The starting design was a nanobody of 112 residues directed against a bacterial GIY-YIG domain-containing protein. Residues are numbered sequentially along each chain, not by an antibody scheme.

Target sequence: MPYIYILECADGAYYVGSTWDLEKRIWEHNNGLGANFTRKRLPVRLVHSEYSDEVSVAFAREKQVQGWSRAKKKALIEGRWGHLPGLARGSRPAK

Starting nanobody: EVQLVESGGGLVQAGGSLRLSCVASGISLSDTVLAWYRQPPGNERDWVATIKGEKVVPADSVKGRFTVSRDNAKNTLYLQMNSLEPEDTATYYCWDEDNDIWGQGTLVTVSS

Modelled complex:
């Protein structure tokens, strides 16, 4: 669980979780072996991940992000280009 | 229909205490992962504490001042807030993480 991740679901909703193995967990979600939330909204794709080497820090970060509005989650996802003025003014990266 | 309803909010002076309740209907709170969040005016929701089974994990900002308990017979989650400070002013929400259900919130105002 040192990875905190955000999935984008088929309906555009975001799911926030944690795992020890990103690739395996994403496969599980897309094969109906994940959470009920994502199972109803397949397919899902990984749009953000963070690594922490401390379990308690990862837990707190997961809970923090889970509480955010969709807009703030989206800003975090897009903020990996975060020092560019284009992100602040409607970024143009293709999806 | 599934609902979570918070109550017990109000105006309290700094250093005071307050107990919030979150009553569930249409769902059992036993054996679910539950949390308290708070939303200060003009800010995102901040995590307060999570309870899973008997284990409670508080956020660092409230550790030692706030406690969480669950009364399965009353299908109610509680947040006991002690040593309140003005920065604790917020709308407090309960959240059923497993079912992704939020309550409507209850406002807590801490005056100096």
């Amino acid at each position: 669980m040192p990875y905190i991740y955000i999935l984008e679901c088929a309906d555009g909703a975001y799911y926030v979780g944690s795992t020890w193995d990103l690739e395996k967990r994403i496969w599980e979600h897309n094969n109906g072996l994940g959470a009920n939330f994502t199972r109803k909204r397949l397919p899902v794709r990984l749009v953000h991940s963070e690594y922490s080497d401390e379990v308690s820090v990862a837990f707190a970060r997961e809970k923090q992000v889970q509480g955010w509005s969709r807009a703030k989650k989206k800003a975090l996802i897009e903020g990996r280009w975060g020092h560019l003025p284009g992100l602040a003014r409607g970024s143009r990266p293709a999806k | 229909e599934v609902q979570l309803v918070e109550s017990g909010g109000g105006l309290v002076q700094a250093g005071g205490s307050l107990r919030l309740s979150c009553v569930a209907s249409g769902i059992s709170l036993s054996d679910t992962v539950l949390a308290w969040y708070r939303q200060p005016p003009g800010n995102e929701r901040d995590w307060v504490a999570t309870i899973k089974g008997e284990k409670v994990v508080p956020a660092d900002s409230v550790k030692g001042r706030f406690t969480v308990s669950r009364d399965n017979a009353k299908n109610t989650l509680y947040l006991q807030m002690n040593s309140l400070e003005p920065e604790d002013t917020a709308t407090y929400y309960c959240w059923d993480e497993d079912n992704d259900i939020w309550g409507q919130g209850t406002l807590v105002t801490v005056s100096s």

The nanobody sat side-on, using mostly its framework. Its Y37, E44 and R45 hydrogen-bonded to the target backbone at K63, G67 and S69, respectively, while its W47, T50 and V57 gathered around the target's helical F59. In CDR3, W95 rested against target Q66, and E97 formed a salt bridge with target K63 but lay near the like-charged target E62. All structures and binding effects described here came from computer models and were not measured.

## Round 1: positions 52 and 55

Two CDR2 lysines, neither in stable contact with the target, were replaced: K to F at position 52 and K to L at position 55. Computed binding went down. The new residues made no lasting contact either, so the contacts did not explain the decline, and the starting design remained the parent sequence.

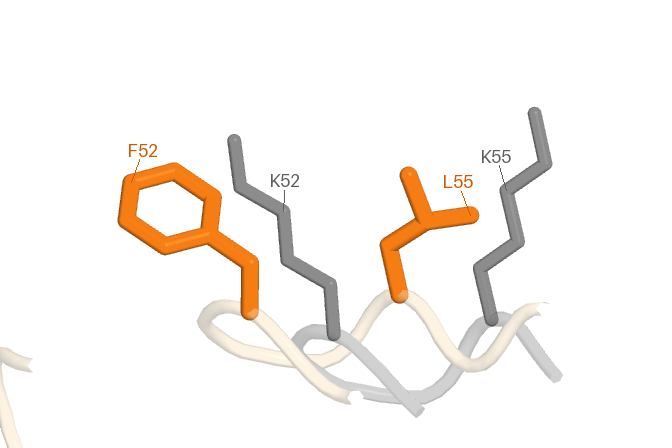
The substitutions K to F at position 52 and K to L at position 55 are shown with old side chains in gray and new ones in orange; no target residue, blue in later views, is near enough to appear. Dashes in these pictures mark polar contacts in a single prediction; a bond that most other predictions lack is treated as absent in the text.

## Round 2: position 57

V to I at position 57 enlarged a CDR2 side chain lying against target F59. The variant ranked about level with the parent sequence and was not kept. Isoleucine met the same ring, and its extra carbon apparently added little.

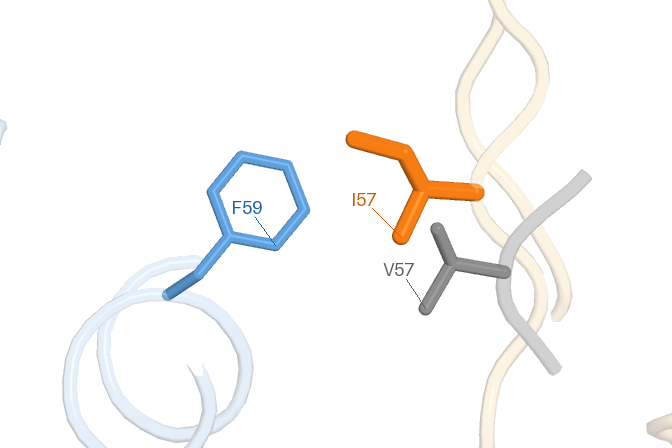
V to I at position 57 is shown beside target F59.

## Round 3: position 33

V to E at position 33 put a negative charge on a CDR1 residue that had no persistent target contact. Predicted affinity rose, and the variant became the parent sequence. E33 formed a salt bridge with target K63, and the nanobody shifted so that its D98 met target A35 and hydrogen-bonded to the N36 backbone. Both the charge pairing and the repositioning may have contributed.

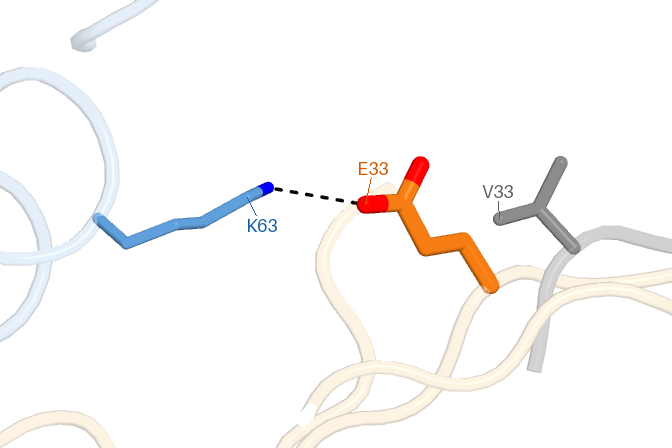
V to E at position 33 is shown with target K63.

## Round 4: position 100

In CDR3, D to S at position 100 replaced an aspartate that touched target F37 and formed a salt bridge with target K95. Computed binding was essentially unchanged, and the parent sequence stayed. Serine kept only the F37 contact, while the binder's E97 traded its bridge to target K63 for a hydrogen bond to target Y15. The bridge to K95, at the target's presumably mobile C-terminus, seemed dispensable.

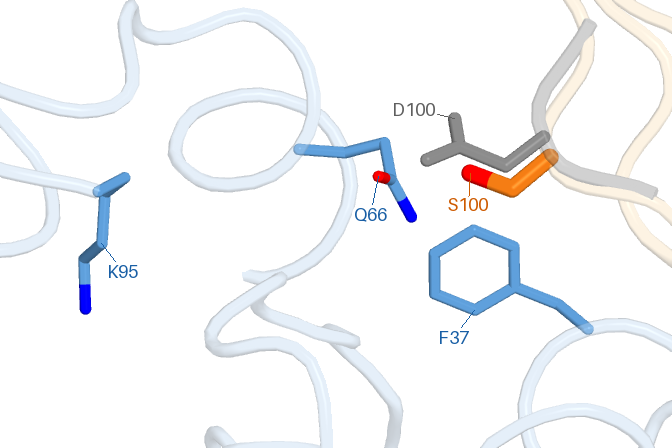
D to S at position 100 is shown with target F37, Q66 and K95.

## Round 5: position 50

T to G at position 50 removed a CDR2 side chain that leaned on target F59. The modelled interface deteriorated sharply, and the variant was dropped. Glycine no longer reached the target, the binder's E33 and D100 lost their salt bridges, and its W47 parted from target A60. A gap beside F59 probably loosened the surrounding packing.

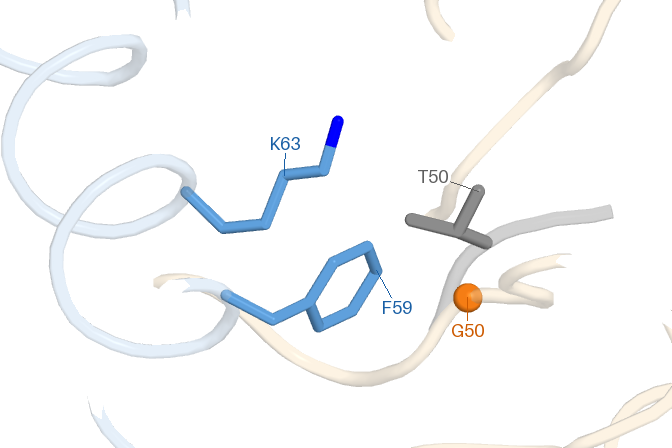
T to G at position 50 is shown with target F59 and K63.

## Round 6: position 50

The same threonine next to target F59 underwent a different substitution, T to V at position 50. This design was expected to be a stronger binder and became the parent sequence. Valine touched both F59 and K63 on the target, although the binder's D100 lost its bridge to target K95. Replacing a hydroxyl with a methyl preserved the shape and likely suited the aromatic ring and the lysine's hydrocarbon stem.

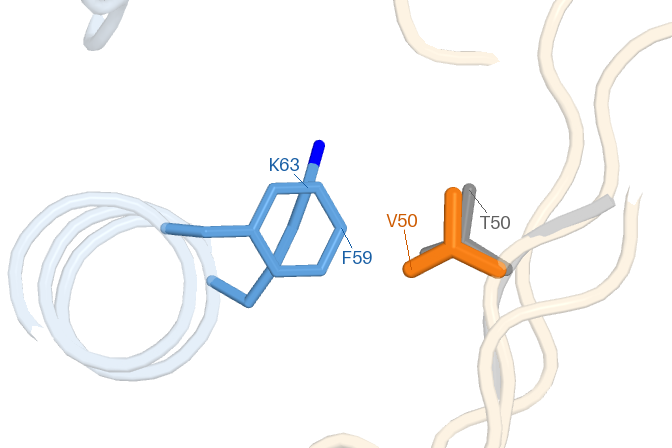
T to V at position 50 is shown with target F59 and K63.

## Round 7: position 57

V to I at position 57, bordering target F59, was tried in the new parent sequence. Predicted affinity held steady, and valine was retained. Isoleucine again touched only F59, suggesting that the added bulk found nothing more to fill.

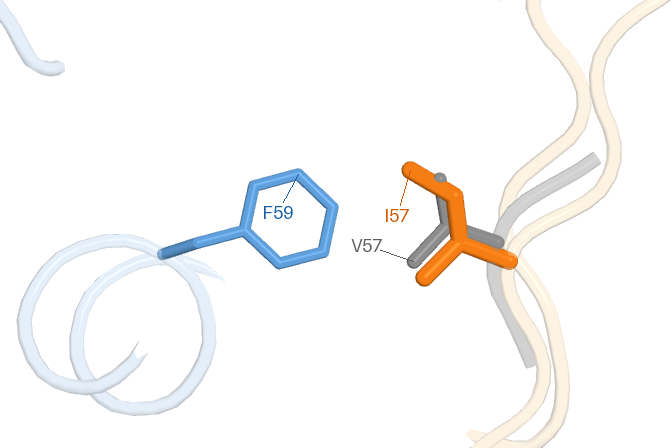
V to I at position 57 is shown next to target F59.

## Round 8: position 98

D to T at position 98 altered a CDR3 residue that lay against target A35 and N36. Its main chain hydrogen-bonded to those of target N36 and F37, and its side chain to the N36 backbone. Computed binding went down steeply, and the substitution was discarded. Threonine only grazed N36 and F37, and the binder's N99 lost its hydrogen bond to N36. Aspartate's carboxylate had probably anchored this loop.

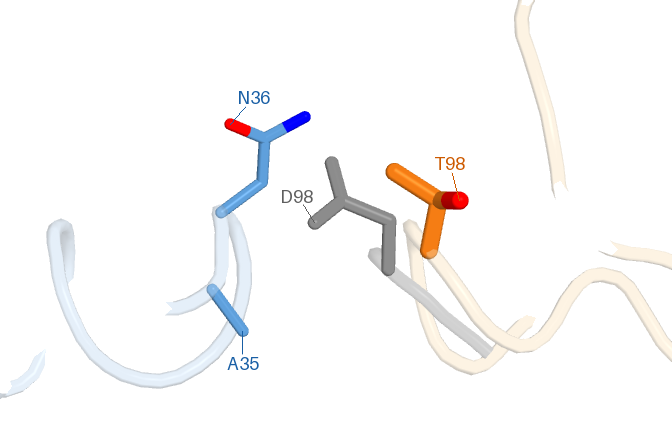
D to T at position 98 is shown with target A35 and N36.

## Round 9: position 57

V to N at position 57 made the contact with target F59 polar. The ranking hardly moved, so the parent sequence stood. Asparagine still met the ring, though the binder's E97 lost its bridge to target K63. Tolerance of both isoleucine and asparagine suggested a permissive edge position.

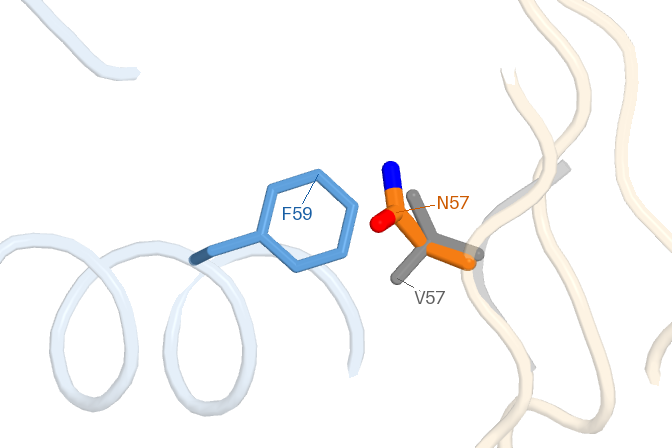
V to N at position 57 is shown with target F59.

## Round 10: position 98

D to Y at position 98 put an aromatic ring in place of the aspartate bonded to the target's N36 backbone. The variant ranked far worse and was set aside. Tyrosine kept the packing and main-chain bonds and added a hydrogen bond to target R39, but lacked the side-chain bond to the N36 backbone. That bond may have mattered more than contact alone.

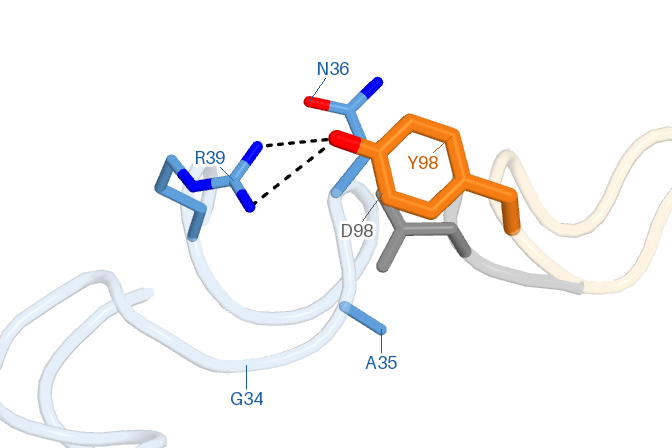
D to Y at position 98 is shown with target G34, A35, N36 and R39.

## Round 11: positions 33 and 100

E to W at position 33 was combined with D to M at position 100. The old residues had paired with target K63 and touched target F37, respectively. Predicted affinity fell, and neither substitution was kept. W33 reached target F59, M100 met target Y15 and F37, and the binder's W102 contacted target G67. Losing the E33 salt bridge was a plausible cause, but the two effects could not be separated.

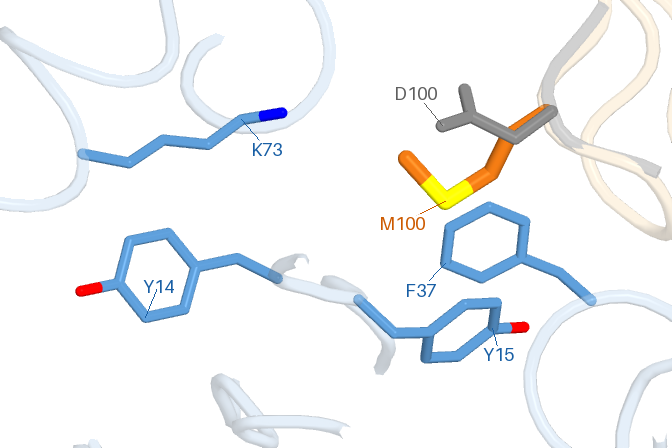
D to M at position 100 is shown with target Y14, Y15, F37 and K73.

## Round 12: position 98

D to A at position 98 trimmed the side chain that engaged target A35 and N36. The design was expected to be a weaker binder and was not adopted. Only the main-chain bond to target F37 survived. Since even a small replacement scored below aspartate, the missing carboxylate seemed a better explanation than crowding alone.

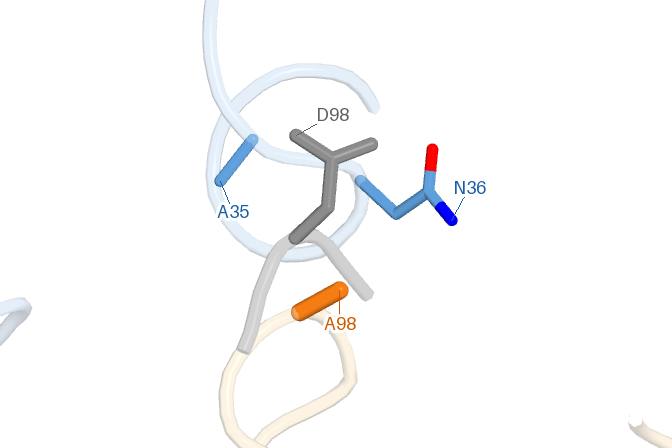
D to A at position 98 is shown with target A35 and N36.

## Round 13: positions 98 and 99

D to I at position 98 and N to S at position 99 changed two residues that hydrogen-bonded to target N36. Computed binding dropped substantially, leaving the parent sequence in place. I98 merely brushed N36, S99 had no lasting contact, and the binder's E97 lost its bonds to target K63 and Q66. The loop's polar network appeared to unravel, though each substitution's share was unknown.

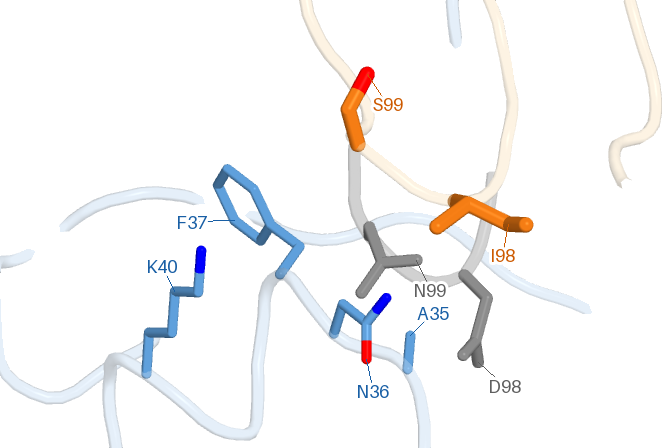
D to I at position 98 and N to S at position 99 are shown with target A35, N36, F37 and K40.

## Round 14: positions 50 and 100

V to E at position 50, against target F59 and K63, accompanied D to I at position 100, against target F37. The modelled interface deteriorated markedly, and both were rejected. E50 formed a salt bridge with K63 and I100 reached target Y15, but the binder's Y37 and W47 lost packing against target K63 and A60, respectively. Burying a charge beside F59 may have been costly, although it was not tested alone.

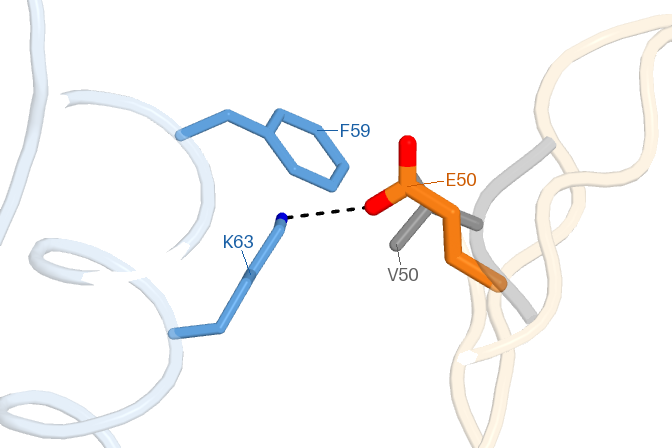
V to E at position 50 is shown with target F59 and K63.

## Round 15: positions 29 and 100

L to I at position 29, a CDR1 site without stable target contact, was paired with D to V at position 100, which touched target F37. Predicted affinity rose, and both entered the parent sequence. I29 stayed off the interface, while V100 lay against target Y15 and F37. The binder's W102 met target G67, and its E97 left target E62, K63 and Q66 to hydrogen-bond with Y15. Valine plausibly suited the aromatic patch, but neither substitution was isolated, and methionine and isoleucine had made the same contacts in lower-ranked pairs.

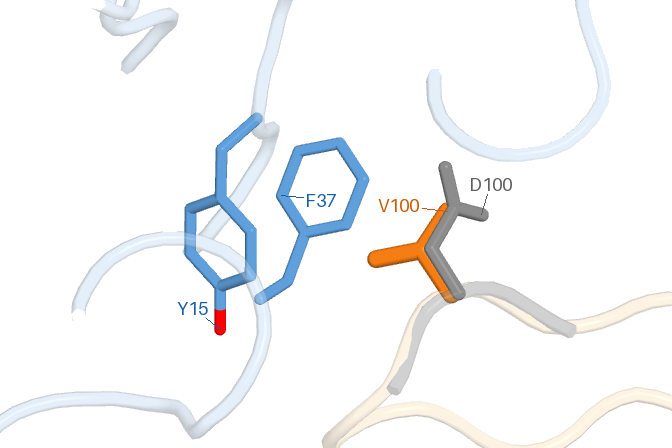
D to V at position 100 is shown with target Y15 and F37.

## Round 16: position 50

V to L at position 50 lengthened the side chain touching target F59 and K63. The variant ranked worse, so valine stayed. Leucine kept both contacts, but the binder's W47 lost target A60, suggesting that the extra bulk disturbed its neighbour.

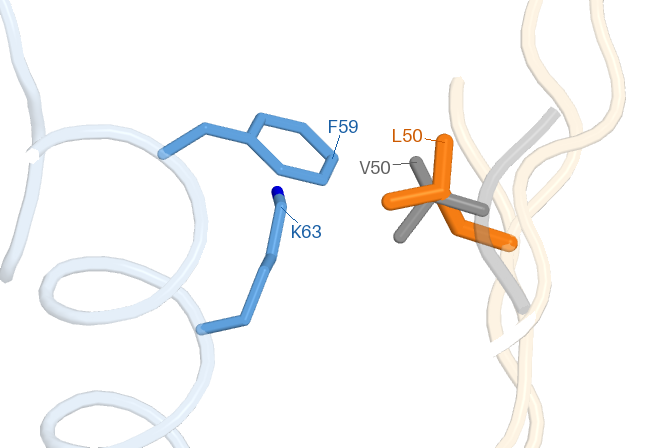
V to L at position 50 is shown with target F59 and K63.

## Final design and target preferences

The best design came from round 15 and carried I29, E33, V50 and V100. It ranked far better than the start, and its interface was predicted with confidence.

Final nanobody: EVQLVESGGGLVQAGGSLRLSCVASGISISDTELAWYRQPPGNERDWVAVIKGEKVVPADSVKGRFTVSRDNAKNTLYLQMNSLEPEDTATYYCWDEDNVIWGQGTLVTVSS

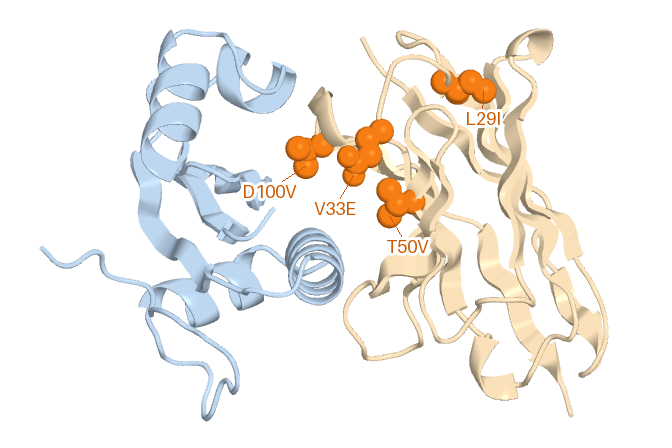
The final complex is shown with the target in pale blue, the nanobody in pale orange and the side chains that differ from the start as orange spheres.

The predictions favored a glutamate at binder position 33 facing target K63, and a compact, nonpolar valine at position 50 against target F59. They also favored aspartate at position 98 bonded to the target's N36 backbone, with the binder's N99 alongside. Valine at position 100, against target Y15 and F37, was supported only together with I29, while position 57 tolerated modest changes. The framework residues Y37, E44, R45 and W47 held the target between F59 and K72 in both the starting and final models, but were never varied.

The models argued against replacing D98, emptying or enlarging position 50, and making positions 52 and 55 both hydrophobic. Charging position 50 and removing the charge at position 33 also looked unfavorable, though each was tested only alongside another substitution.